Edits to a nanobody against a GIY-YIG domain-containing protein

The target was a GIY-YIG domain-containing protein from Candidatus Nitrosotenuis uzonensis.

Target sequence: MSTELAWSDWLDFSQEQISMVPESSGVYMMHAAMKILYIGGSSNIKGSVSELASKECTCNAKRFKYAKTADYKQEAGRLIQEYKQKHGGSMPICM

Starting nanobody, with each chain numbered sequentially: EVQLVESGGGLVQAGGSLRLSCVASGISIGNYASAWYRQPPGNERDWVATIFGTITNYADSVKGRFTVSRDNAKNTLYLQMNSLEPEDTATYYCWDNREDIWGQGTLVTVSS

All structures and binding outcomes described here were computed, not measured.

Trial 1 made the nanobody edits N31S+I55V. In CDR1, N31 hydrogen-bonded to the backbone of target Q15 and E16; in CDR2, I55 lay against target S50, E51 and S54. The modeled complex suggested looser binding than the starting design, which remained the baseline. S31 kept only the main-chain bond to target Q15, and V55 reached only target S54, so both side chains were probably too short.

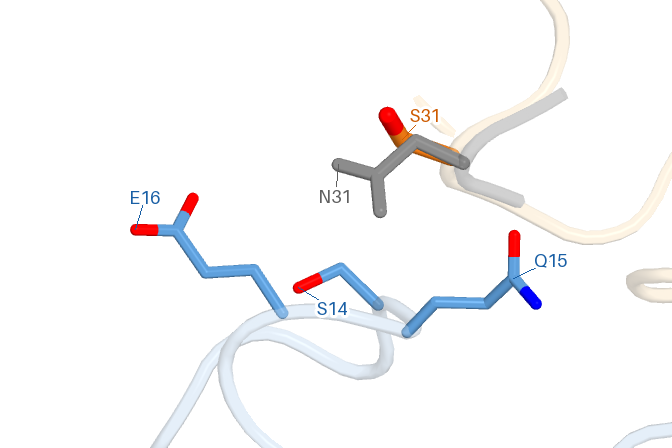
N31S beside target S14, Q15 and E16, with the old side chain gray, the new one orange and target residues blue. Throughout, dashed lines are the polar contacts of just the one model drawn; the description keeps to bonds found in a majority of the models.

Trial 2, N31T+Y32N, changed N31 along with Y32, which hydrogen-bonded to target D12 and covered target D12, F13 and S14. The predicted effect on binding was strongly unfavorable. No reliable pose emerged, perhaps because the amide and ring holding this target segment were removed together.

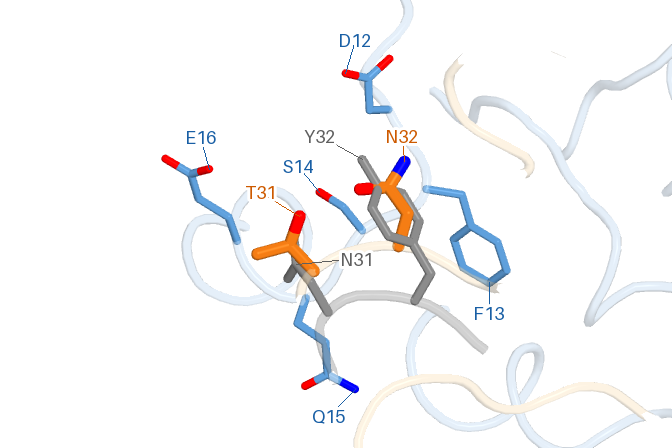
N31T+Y32N along target D12 to E16.

Trial 3 tested N31R+F52T+W95L. Besides N31, it altered F52 in CDR2, seated among target S14, Q15, I18, S50, A53 and S54, and W95 in CDR3, which rested on target C59 and N60. Against the baseline, the predicted hold was far looser. The nanobody could not be placed confidently; losing two aromatic surfaces was a plausible cause, though no edit was isolated.

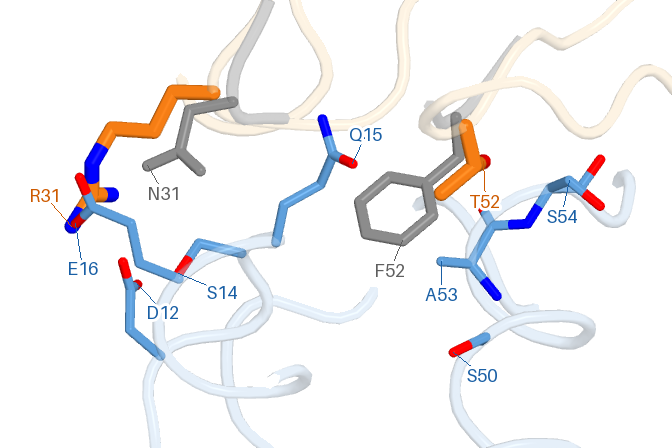
F52T and N31R, overlaid on the earlier pose, near target Q15, E16, A53 and S54.

Trial 4, G53W+R98G, changed G53 in CDR2, which grazed target Q15, and R98 in CDR3, which grazed target K62. Modeling suggested essentially unchanged binding, and neither edit was kept. W53 leaned on target Q15, while G98 made no steady contact. Nanobody N57 and N97 gained hydrogen bonds to target E51 and K62, respectively, and nanobody G30 lost its bond to target Q15. Gains and losses may have canceled.

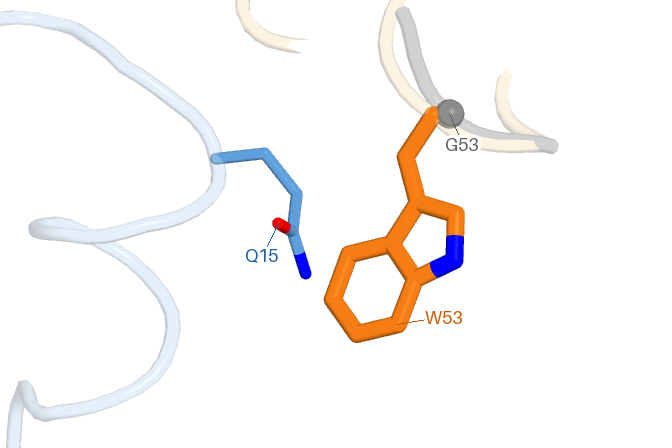
G53W beside target Q15.

Trial 5 made the single edit I55Y, where isoleucine had contacted target S50, E51 and S54. The computed effect on binding was favorable, and the variant became the baseline. Y55 lay on target S50 and E51 without reaching S54, and nanobody G30 lost its bond to target Q15. These contacts did not explain the gain, although a broad ring with a polar tip may suit this polar helix surface.

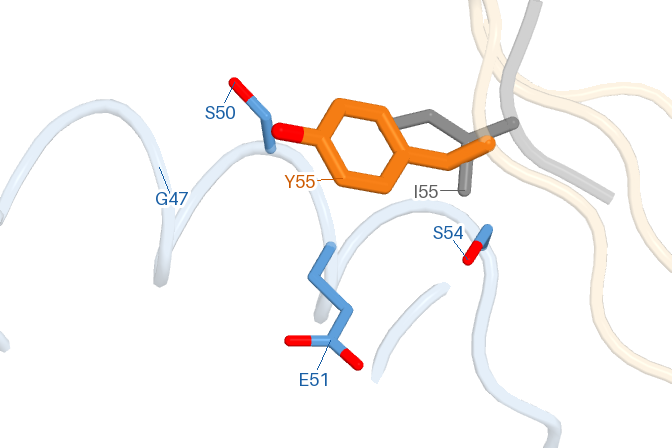
I55Y beside target G47, S50, E51 and S54.

Trial 6, G53F+Y55V, replaced the glycine near target Q15 and the tyrosine on target S50 and E51. The modeled hold was much looser than the baseline's. F53 met target Q15, and V55 met target S54. Nanobody W95 and D100 gained contacts with target N60 and K62, but nanobody F52 lost target S50, and nanobody N57 lost a hydrogen bond to target S54. Valine was the likelier culprit, since it also featured in trial 1, whereas trial 4 had tolerated a ring at 53.

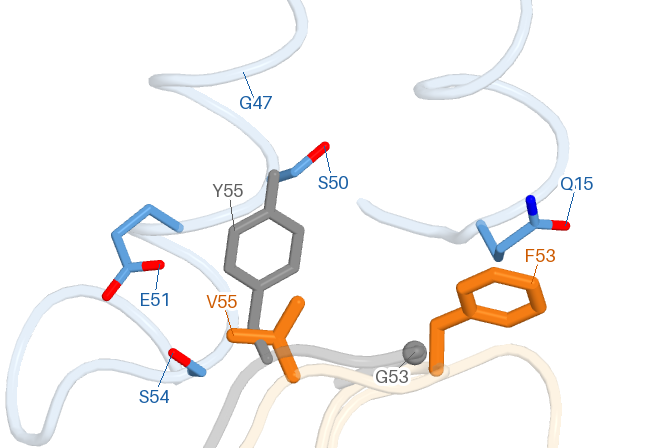
G53F+Y55V near target Q15, S50, E51 and S54.

Trial 7, F52V+Y55L, put aliphatic side chains in place of two rings facing the target helix around S50. The model suggested greatly weakened binding. It gave no dependable pose, possibly because valine could not fill the space F52 had occupied between target Q15 and S54.

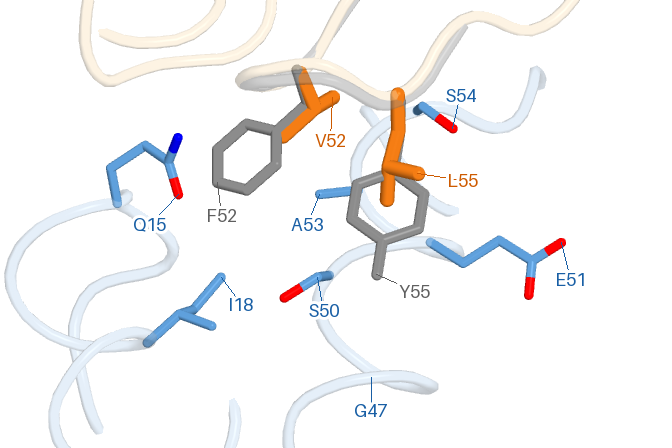
F52V+Y55L, overlaid on the earlier pose, near target Q15, I18, S50, E51 and S54.

Trial 8, N31I+F52Y+Y55V, changed the asparagine bonded to target Q15 and E16 and the same two rings. The predicted effect was highly unfavorable, and the binding geometry was uncertain. Isoleucine cannot form side-chain hydrogen bonds, and a hydroxyl might crowd the site at 52, but neither effect could be separated from that of Y55V.

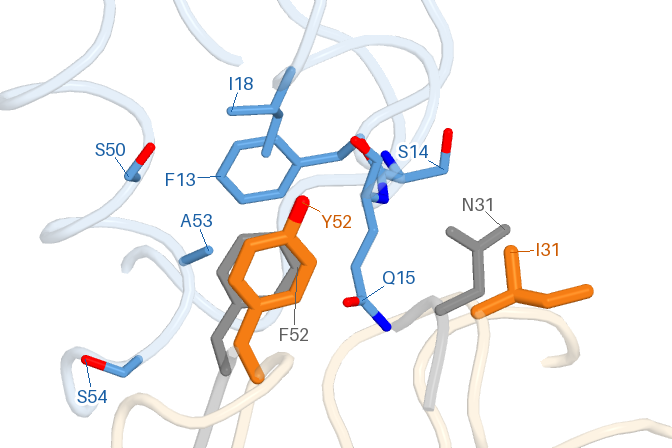
F52Y and N31I near target S14, Q15, I18 and A53.

Trial 9 tested T56Y+N97T. T56 in CDR2 only brushed target S54, whereas N97 in CDR3 hydrogen-bonded to the backbone of target C59 and A61 and, through its own backbone, to target K62. The predicted grip was far weaker than the baseline's, with no trustworthy pose. Threonine may have lacked the reach to bridge those backbone groups, though added bulk at 56 could also have mattered.

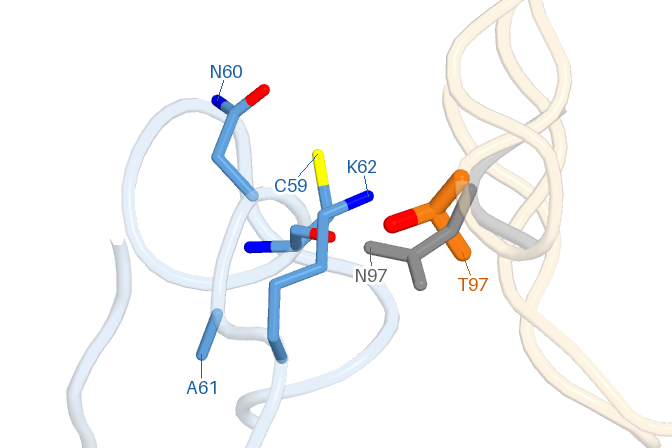
N97T, overlaid on the earlier pose, beside target C59 to K62.

Trial 10, N31D+T50I+N97D, altered both backbone-binding asparagines and T50 in CDR2, which touched target S54 and C59. Modeling pointed to much looser binding and left the placement unresolved. Aspartate resembles asparagine in shape but is charged and lacks its hydrogen-bond donor, probably making it a poor partner for backbone carbonyls.

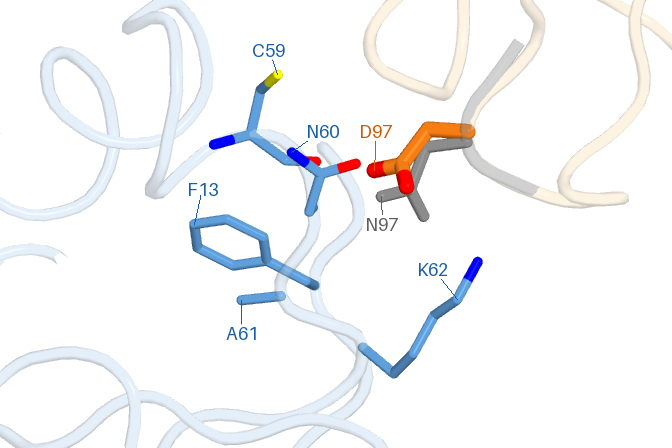
N97D, overlaid on the earlier pose, near target F13 and C59 to K62.

Trial 11, G53V+N97L+D100E, changed the glycine near target Q15, the asparagine bridging target C59 and A61, and D100 in CDR3, then scarcely touching target K62. The computed effect was strongly unfavorable. V53 contacted target Q15, and E100 formed a salt bridge with target K62. L97 touched target N60 and kept its main-chain bond but lost the bridging bonds, while nanobody W95 lost target C59. The salt bridge apparently could not compensate.

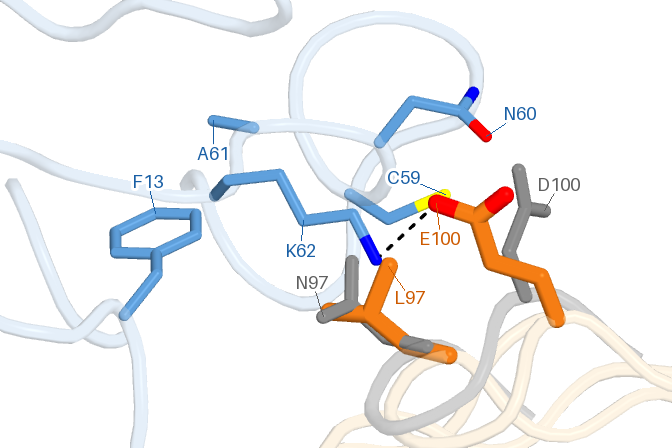
N97L and D100E near target C59, N60, A61 and K62.

Trial 12 tested A33S+T50V. A33 in CDR1 made only marginal contact with target A53 and C59, and T50 sat against target S54 and C59. The predicted hold was firmer than the baseline's, and both edits were carried forward. S33 hydrogen-bonded to the backbone of target A53, V50 added target K55 to its contacts, and nanobody W95 gained packing against target N60. The pair may have put a hydroxyl where it had a partner and removed one where nonpolar packing served better.

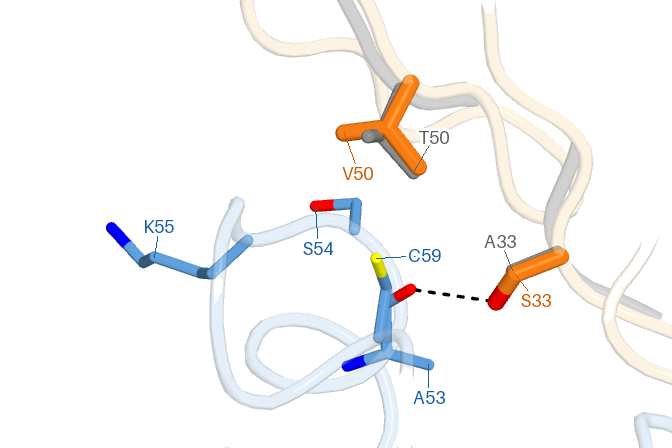
A33S+T50V beside target A53, S54, K55 and C59.

Trial 13 made F52I alone, replacing the ring nestled between target S14, Q15 and I18 and target S50, A53 and S54. The model indicated far looser binding and offered no reliable pose. Hydrophobicity alone therefore seemed insufficient, and the site probably required the size and flatness of phenylalanine.

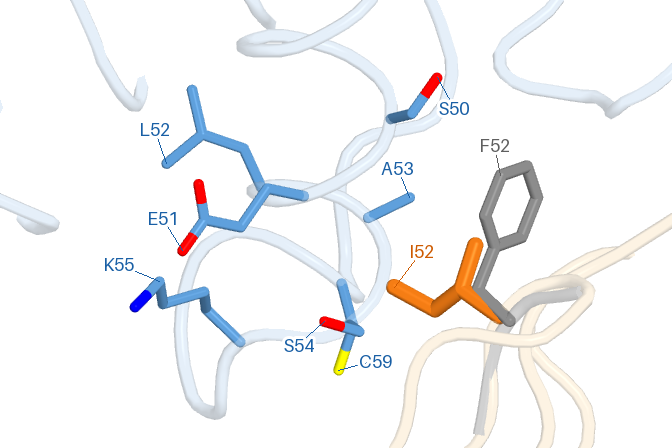
F52I, overlaid on the earlier pose, near target S50, A53, S54 and C59.

Trial 14, W95S+N97W+R98Y, reworked CDR3, where W95 covered target C59 and N60, N97 bonded to the adjacent target backbone, and R98 skimmed target K62. The predicted effect was severely unfavorable, and contacts could not be assigned. Tryptophan at 97 probably replaced neither the lost amide nor the ring removed from 95.

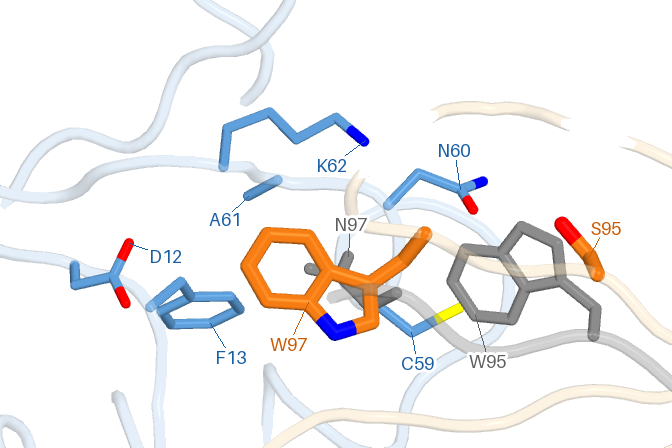
N97W and W95S near target F13 and C59 to K62.

Trial 15, G53W+T56S+E99D, changed two CDR2 residues and one CDR3 residue that lightly touched target Q15, S54 and K62, respectively. The modeled hold was firmer, and all three edits entered the baseline. W53 rested on target Q15, while S56 and D99 stayed marginal. Nanobody N97 gained a hydrogen bond to target K62, and nanobody N57 lost its packing against target S54. The new ring was a plausible contributor, but G53W was never tested alone and had brought no net gain alongside R98G.

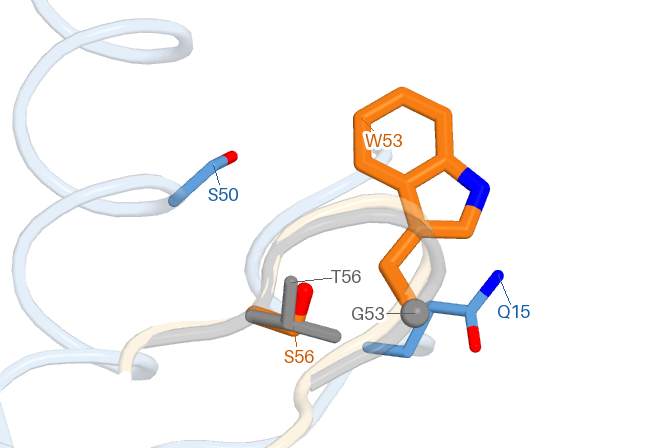
G53W and T56S near target Q15 and S50.

Trial 16, D100G, removed a side chain in slight contact with target K62. The modeled complex suggested about the same binding, and the baseline was retained. G100 also just brushed that lysine, so the acid probably contributed little.

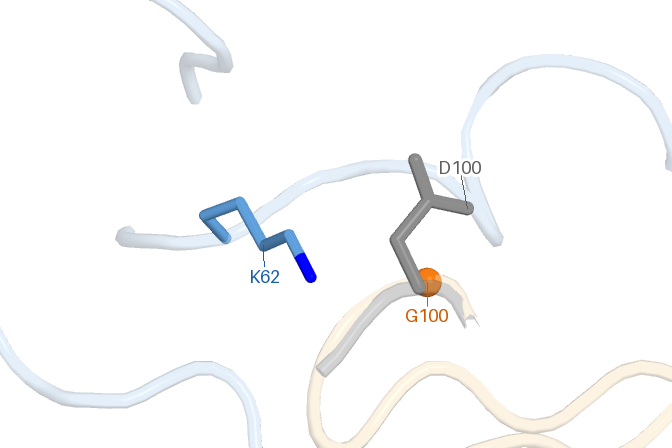
D100G beside target K62.

The best design came from trial 15 and carried A33S+T50V+G53W+I55Y+T56S+E99D. It was predicted to bind far better than the starting nanobody, with a confidently modeled interface.

Final sequence: EVQLVESGGGLVQAGGSLRLSCVASGISIGNYSSAWYRQPPGNERDWVAVIFWTYSNYADSVKGRFTVSRDNAKNTLYLQMNSLEPEDTATYYCWDNRDDIWGQGTLVTVSS

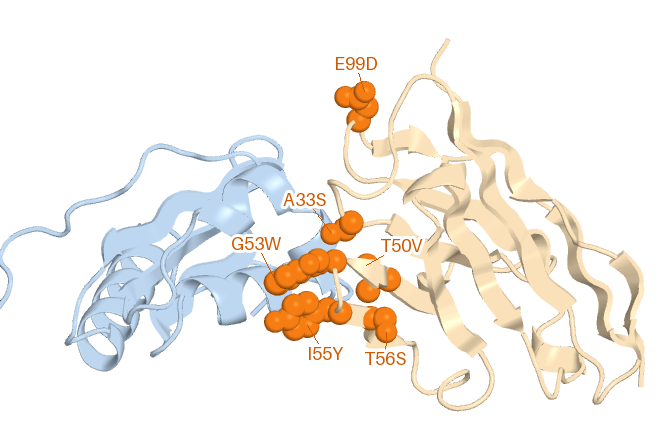
The final complex, with the target pale blue, the nanobody pale orange and side chains that differ from the start as orange spheres.

Overall, the predictions favored an aromatic center flanked by hydrogen bonds to the target backbone. In the nanobody, this meant phenylalanine at 52, tyrosine at 55 on target S50 and E51, and asparagines at 31 and 97, although the asparagines were only ever changed alongside other residues. Y32 and W95 supplied further aromatic packing, while framework W47 on target E56 and CDR2 N57 on target S54 went untested. A small hydroxyl at 33 was favored together with valine at 50, as was tryptophan at 53 together with S56 and D99. Position 100 appeared to need no side chain. The predictions argued against aliphatic replacements at 52 or 55, against combinations that removed the rings at 32 or 95, and against giving up either backbone-binding amide, even when a salt bridge was gained nearby.